User: Which surface does this 87-residue minibinder cover on its target, the HTH-type transcriptional regulator YodB from Planctomycetota?

Target sequence: MKEVDSQSTENKQFTSRQKDVIEEAGVRSKCPISIALDLLGDKWTILILRDMLIFGKQYYGDFLKSGEHISTNLLADRLKRLERWKMVTREVDAENAAKVRYQLTEKGRQFAPVLVKLLLWSGEYHEAWLPEGMEERLEKDPMGLERDLLQIMMGQADSRDDEE

Starting binder: ESSYKVFIRKAKRVKRLVEKYKEEEEEDEEEDEEAVEEAKSLLEILKWFRDWFEEEAENSDFELDEEEEEDKEEFEALLEDLSEALQ

Computed backbone of the complex, before any changes:
Amino acid sequence: MKEVDSQSTENKQFTSRQKDVIEEAGVRSKCPISIALDLLGDKWTILILRDMLIFGKQYYGDFLKSGEHISTNLLADRLKRLERWKMVTREVDAENAAKVRYQLTEKGRQFAPVLVKLLLWSGEYHEAWLPEGMEERLEKDPMGLERDLLQIMMGQADSRDDEE
Amino acid sequence: ESSYKVFIRKAKRVKRLVEKYKEEEEEDEEEDEEAVEEAKSLLEILKWFRDWFEEEAENSDFELDEEEEEDKEEFEALLEDLSEALQ
């Protein structure tokens, strides 16, 4: 099999995003869905992402307050995995050096559309807690509801005067 | 940063959107109504996120500390102001 000329420089005209190199990714299969499951294939990782994307949680202790009662061992392991997959960064809190802060990367923030589709799909087919009126909106204008959810979840952080 | 501070930040962006539409509003009544309906939708979703968060917190038996209670009060006041401004 002939491969692309290895002397092609970084001057290729691909406009795609940089691809992360994750040692364990794709070991089982190179199917994109299978690769996603290497990260997401348990019941805790997506819930941690939900907590960050919807509730704005950033600190270890906040994640322990989930209604699903994740254990400390699982939480620590999953946060480490999220960091390794470049979904989050971990840093020492500027105001409390004993506190570690987790923040979504841009890659992590871009999971929001996937989370919204999962939420709406599950809400359509299963009895789930939805606030009054939301079921009617889902029936009448699912695309508008999805758009508005994403606007609330992914709106640009602004550190201007209205925040300080 | 508490979840209520994040909610406050999101609510302030909705407020800024409302203020922008009102300042730029020409005499087109149809455009004004669309802007109001968009803001109402976003506010409803934000209230849903608050309700969901509070239900989760109740199930976890965690209590808010003093700073979190202050943030919650600020957030609720902002929601009330936005609801009133949108009628």
């Amino acid at each position: 099999m002939k491969e692309v000329d290895s002397q092609s420089t970084e001057n290729k005209q691909f406009t795609s995003r940089q691809k992360d190199v994750i040692e364990e990714a794709g070991v089982r299969s190179k199917c994109p869905i299978s690769i996603a499951l290497d990260l997401l294939g348990d019941k805790w990782t997506i819930l941690i992402l939900r907590d960050m994307l919807i509730f704005g949680k950033q600190y270890y202790g906040d994640f322990l307050k989930s209604g699903e009662h994740i254990s400390t061992n699982l939480l620590a392991d999953r946060l480490k995995r999220l960091e390794r997959w470049k979904m989050v960064t971990r840093e020492v809190d500027a105001e409390n050096a004993a506190k570690v802060r987790y923040q979504l990367t841009e890659k992590g923030r871009q999971f929001a559309p996937v989370l919204v589709k999962l939420l709406l799909w599950s809400g359509e087919y299963h009895e789930a807690w939805l606030p009054e009126g939301m079921e009617e909106r889902l029936e009448k204008d699912p695309m508008g509801l999805e758009r508005d959810l994403l606007q609330i979840m992914m709106g640009q952080a602004d550190s201007r005067d209205d925040e300080e | 940063e508490s979840s209520y501070k994040v909610f406050i930040r999101k609510a302030k962006r909705v407020k800024r959107l409302v203020e922008k539409y009102k300042e730029e509003e020409e005499e087109d009544e149809e455009e004004d109504e669309e802007a109001v309906e968009e803001a109402k939708s976003l506010l409803e979703i934000l209230k849903w996120f608050r309700d969901w968060f509070e239900e989760e917190a109740e199930n976890s038996d965690f209590e808010l500390d003093e700073e979190e209670e202050e943030d919650k009060e600020e957030f609720e006041a902002l929601l009330e102001d936005l609801s009133e401004a949108l009628q």

Reply: It covers a largely hydrophobic patch that includes target Ile54, Phe55, Trp129, Pro131, Met134, Leu149 and Ile152, bordered by charged residues. The binder's second helix lies across it, with the first alongside. All structures here are computed, and every change in binding is a model's prediction rather than a measurement.

User: Taking the start as the working design, what do E38D and E44Y do in the binder's second helix?

Reply: The calculation rates the design about the same. Both glutamates only graze the target. Asp38 forms a salt bridge with target Arg147, and Tyr44 lies against target Pro131 and Met134 while hydrogen bonding to the Glu132 backbone. These additions bring no net gain, so neither is kept.

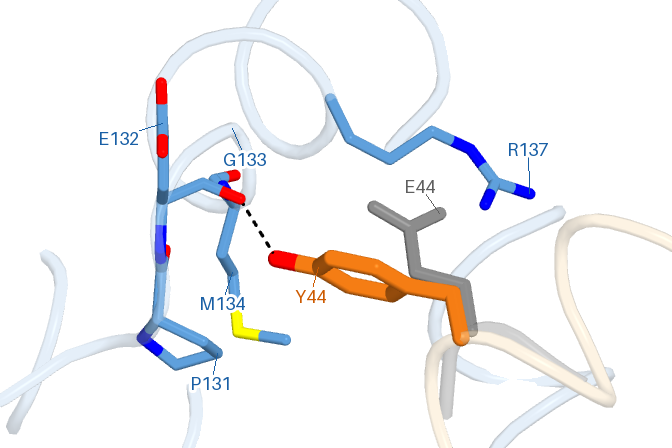
E44Y near target Pro131, Met134 and Arg137, with the old side chain gray, the new one orange and target residues blue. In every panel, a dashed line is a polar contact in that particular model; a bond that most other predictions lack is treated as absent in the text.

User: What about R16K with W48Y?

Reply: Neither favored nor disfavored. Lys16, in the first helix, loses the arginine's salt bridge to target Asp162. The smaller ring of Tyr48 keeps target Pro131 and Met134 and hydrogen bonds to the Trp129 backbone, but leaves Leu119, Leu130 and Leu149. Tryptophan's full reach seems unnecessary.

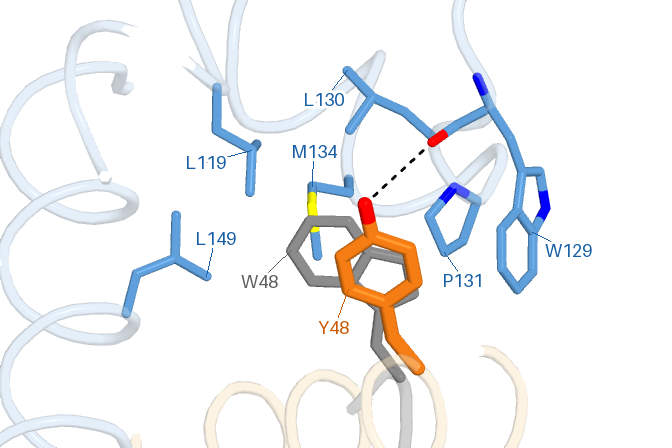
W48Y among target Leu119, Trp129, Pro131 and Met134.

User: How do R9Q and E56G fare?

Reply: They leave the prediction essentially unchanged. Position 9 skims the target's acidic tail either way. Gly56 gives up the glutamate's salt bridges to target Arg50 and Lys57, but also escapes the like charges of target Asp51 and Glu68, so the effects may cancel.

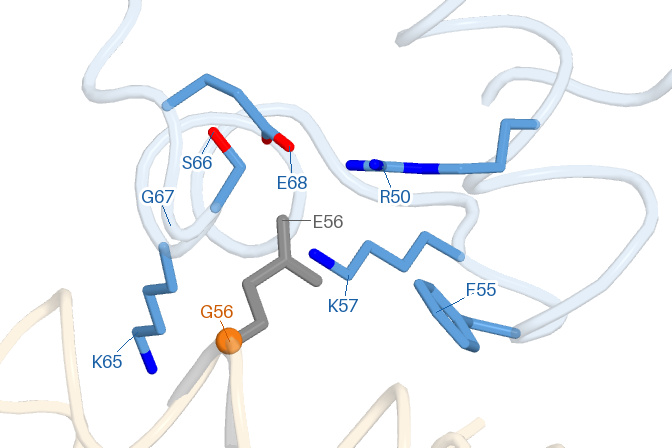
E56G beside target Arg50, Lys57 and Glu68.

User: And R16K paired with F49N?

Reply: The calculation has no real preference. Lys16 again loses target Asp162. Phe49 sits among target Ile54, Leu149, Ile152 and Met153, whereas the small, polar asparagine reaches only Ile54. The contacts don't explain why this costs so little.

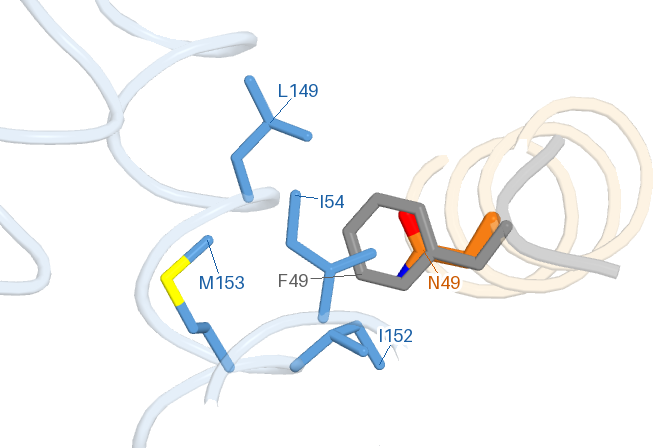
F49N with target Ile54, Leu149, Ile152 and Met153.

User: What happens with W48F and W52M, a helical turn apart?

Reply: This pair is favored by the calculation and becomes the working design. Phe48 retains target Leu119, Trp129, Leu130, Pro131 and Met134, losing only Leu149. Met52 keeps target Ile54, Phe55 and Trp129 but leaves Arg50 and Leu119. Smaller hydrophobic side chains may settle here more easily than two bulky tryptophans, though neither mutation can be credited alone.

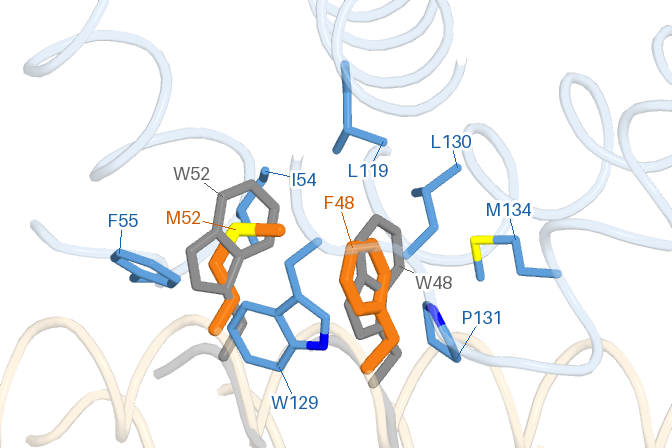
W48F and W52M against target Ile54, Phe55, Trp129 and Pro131.

User: From there, S41D and F48Y?

Reply: The result is about level with the working design. Ser41 hydrogen bonds to target Arg137 and Asp148; aspartate still touches the arginine but puts a negative charge near Asp148. Tyr48 preserves most of the ring's packing and hydrogen bonds to the target Trp129 backbone, without an overall gain.

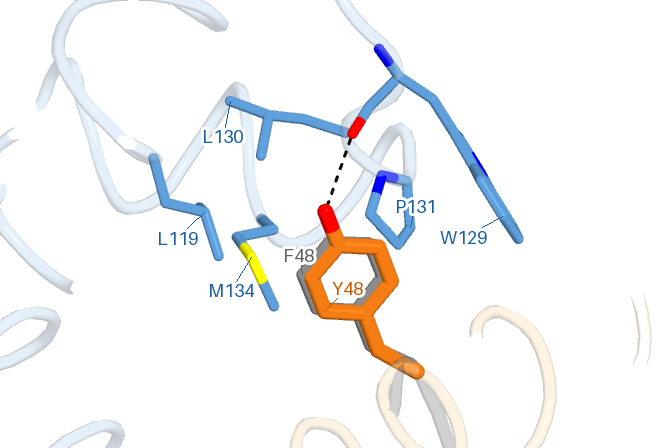
F48Y near target Trp129, Pro131 and Met134.

User: Do K20Q and N59K matter?

Reply: Hardly, by the calculation. Position 20, in the first helix, has no lasting contact with either side chain. At the end of the second helix, Lys59 touches target Gly67 just as asparagine does, and its hydrogen bond to target His69 comes from the backbone, which both share.

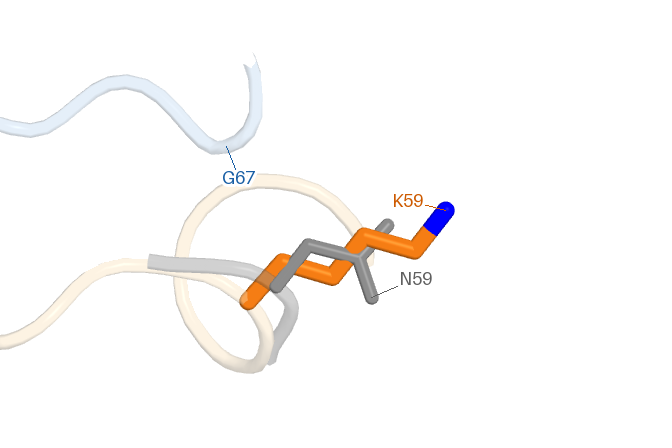
N59K next to target Gly67.

User: What comes of F48K and S60H?

Reply: The calculation strongly disfavors them. Lys48 holds on to target Trp129 and Pro131 but loses Leu119, Leu130 and Met134. In the binder's loop, His60 replaces a glancing serine, packing and hydrogen bonding with target Lys65, Ser66 and His69. Putting a charge in the ring's hydrophobic site is the likelier cause, although the histidine could contribute.

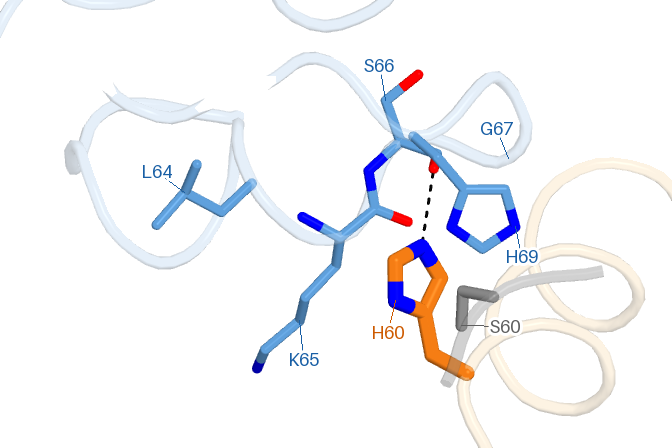
S60H beside target Lys65, Ser66 and His69.

User: How about R13F with F53L?

Reply: No appreciable shift is predicted. Arg13, in the first helix, only brushes the target in the working design, while phenylalanine rests on target Gln151. Leu53 takes over the ring's contact with target Phe55, suggesting that a nonaromatic hydrophobic side chain can serve there.

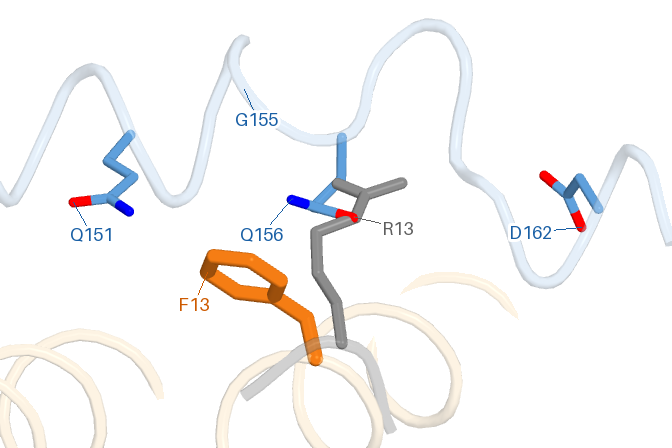
R13F near target Gln151, Gln156 and Asp162.

User: And V6F with A35E?

Reply: Favored by the calculation, so both enter the working design. In the first helix, Val6 touches only target Gly56, while the larger Phe6 also covers Ile54 and Phe55. Position 35 makes no sustained contact before or after, so the new ring is the more plausible cause, though it isn't tested alone. Elsewhere, binder Phe7 regains target Phe55, binder Glu44 pairs with target Arg137, and binder Phe48 moves off target Leu119, Trp129 and Leu130.

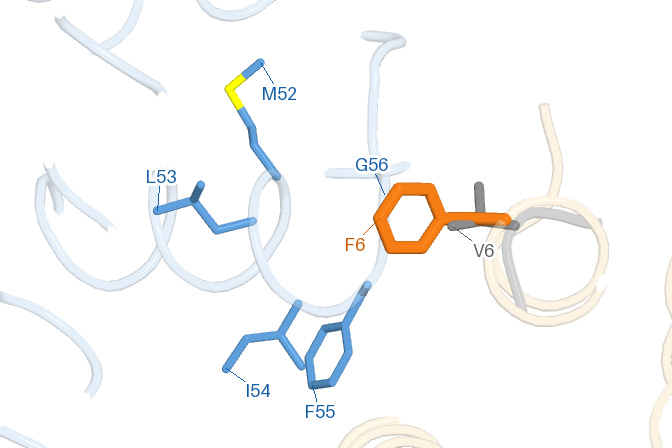
V6F with target Ile54, Phe55 and Gly56.

User: What do E38H and S60A do on that background?

Reply: They come out roughly even with it. Unlike the glutamate, His38 reaches the target, hydrogen bonding to Asp148 and Gln151. Ala60 rests against target Lys65 and Ser66, which serine only grazes. Meanwhile binder Glu44 loses its salt bridge to target Arg137, possibly offsetting those additions.

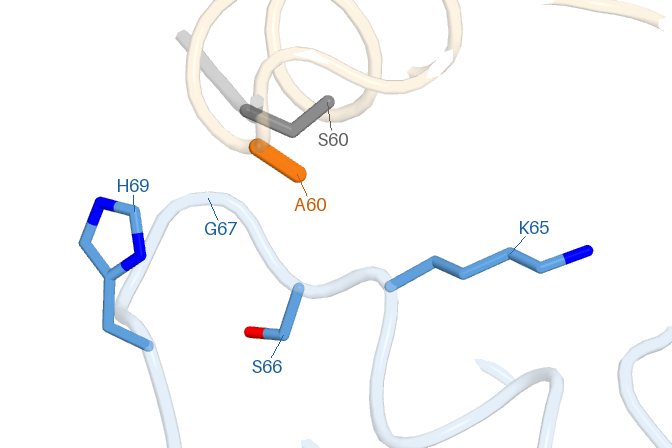
S60A beside target Lys65 and Ser66.

User: Suppose E38H comes with E56Q instead?

Reply: The calculation is again indifferent. His38 makes the same hydrogen bonds. Gln56 trades the salt bridge with target Arg50 for hydrogen bonds to Arg50 and Glu68, removing the repulsion from the latter. A neutral amide appears to suit this mix of charges about as well as glutamate.

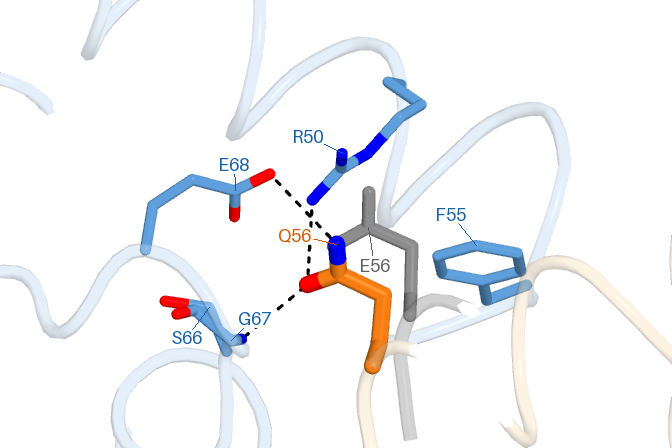
E56Q with target Arg50, Gly67 and Glu68.

User: And F53R together with E56Q?

Reply: That combination is disfavored by the calculation. Gln56 behaves as before, and Arg53 still touches target Phe55, but now with a charged side chain. Since E56Q is tolerated in the previous design, suspicion falls on the arginine. Binder Ser3 also loses its hydrogen bond to the target Phe55 backbone.

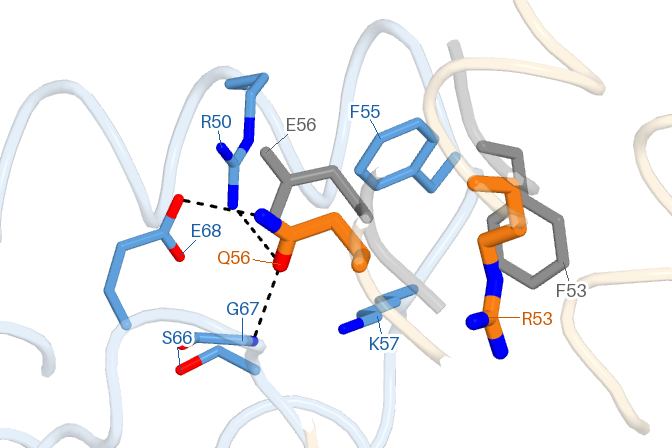
E56Q and F53R near target Arg50, Phe55 and Lys57.

User: What about E44L with F53R?

Reply: The calculation disfavors this design too. Leu44 exchanges the salt bridge to target Arg137 for packing on Gly133 and Met134. Arg53 stays on target Phe55, and binder Ser3 again loses its hydrogen bond. Both E38H designs shed that salt bridge with little effect, so the shared arginine is the likelier problem, perhaps because it partners this hydrophobic spot poorly.

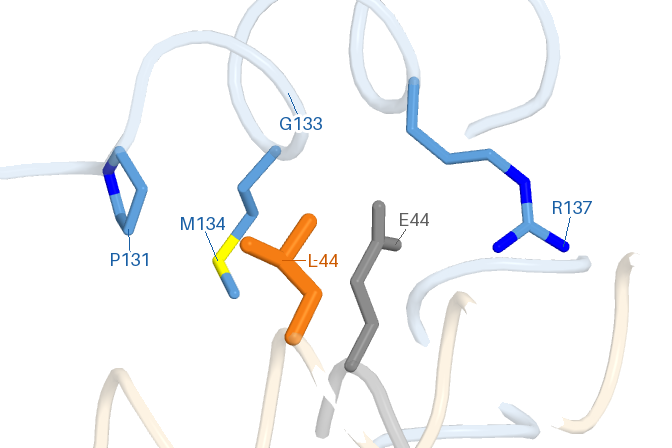
E44L among target Gly133, Met134 and Arg137.

User: How does F48I with F53M compare?

Reply: It is disfavored relative to the working design. Phe48 now spans target Pro131, Gly133, Met134, Arg137 and Leu145, but the shorter, branched isoleucine reaches only Pro131 and Met134. Met53 keeps the contact with target Phe55. Losing the ring's breadth at 48 is a plausible explanation, though the methionine may share the cost.

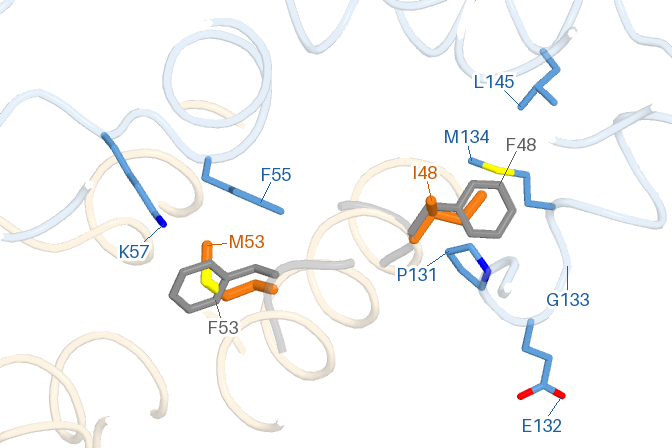
F48I and F53M with target Phe55, Pro131, Met134 and Leu145.

User: What is the effect of E55L and N59D?

Reply: Very little, according to the calculation. Binder Leu55 leans on target Trp129 just as glutamate does. Asp59 loses the contact with target Gly67 but keeps its backbone hydrogen bond to His69. Neither position seems selective.

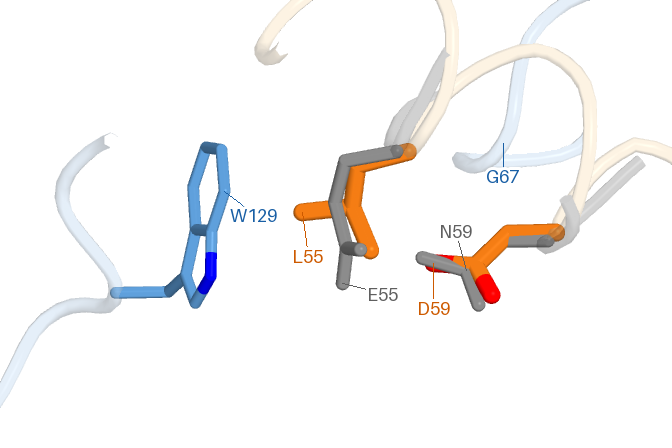
N59D and E55L near target Gly67 and Trp129.

User: And F6Y with R9K?

Reply: The calculation favors them no more and no less than the working design. Tyr6 keeps the packing on target Ile54, Phe55 and Gly56 and adds a hydrogen bond to the Leu53 backbone. Lys9 loses the arginine's contact with target Glu163. Either ring seems able to cover this spot.

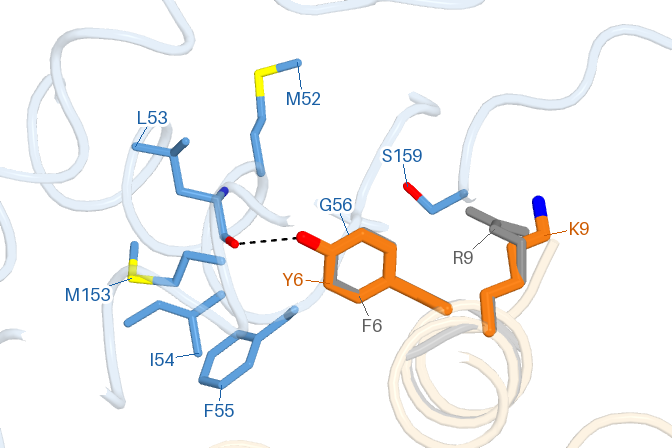
F6Y and R9K with target Leu53, Ile54, Phe55 and Ser159.

User: What do F53Y and E55Y bring?

Reply: A predicted tie. Binder Tyr53 sits on target Phe55 as phenylalanine does, and binder Tyr55 replaces glutamate against target Trp129. Neither finds a new partner, which may explain the lack of change.

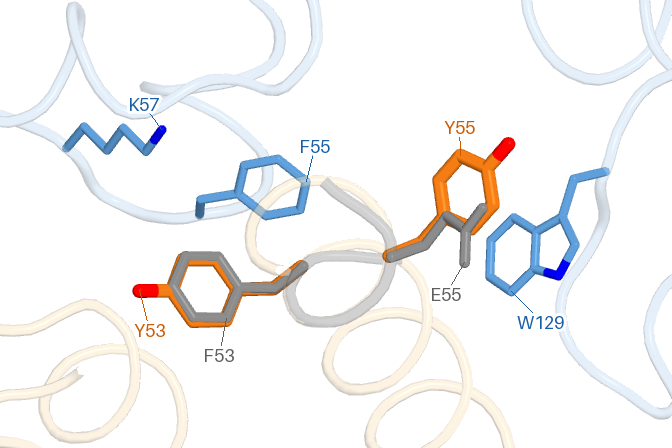
F53Y and E55Y beside target Phe55, Lys57 and Trp129.

User: Which design comes out best overall?

Reply: The one carrying V6F, A35E, W48F and W52M. The calculation favors it over the start, and its interface is predicted with confidence.

Final binder: ESSYKFFIRKAKRVKRLVEKYKEEEEEDEEEDEEEVEEAKSLLEILKFFRDMFEEEAENSDFELDEEEEEDKEEFEALLEDLSEALQ

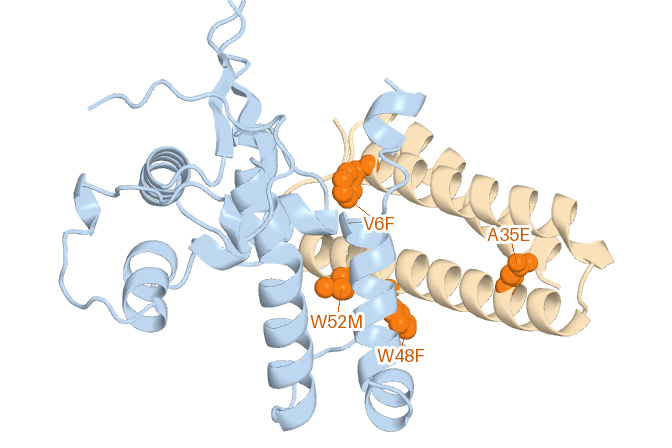
The whole final complex, with the target pale blue, the binder pale orange and side chains that differ from the start as orange spheres.

User: So what does this target want from a binder?

Reply: The predictions favor well-fitted hydrophobic side chains on two helices. At binder position 48 they favor an aromatic ring over target Pro131 and Met134, best seen as phenylalanine paired with Met52. Around target Phe55, they favor phenylalanine or tyrosine at 6 and tolerate phenylalanine, leucine or tyrosine at 53. Binder Leu42, Ile45, Leu46 and Phe49 cover the area around target Ile152, although the first three are never varied and 49 accepts asparagine in one design.

Binder positions 38, 55, 56 and 59 tolerate varied chemistry, and extra hydrogen bonds at the rim bring no clear predicted gain. The predictions argue against arginine at 53 and lysine or isoleucine at 48, with the caveat that each appears only alongside another mutation.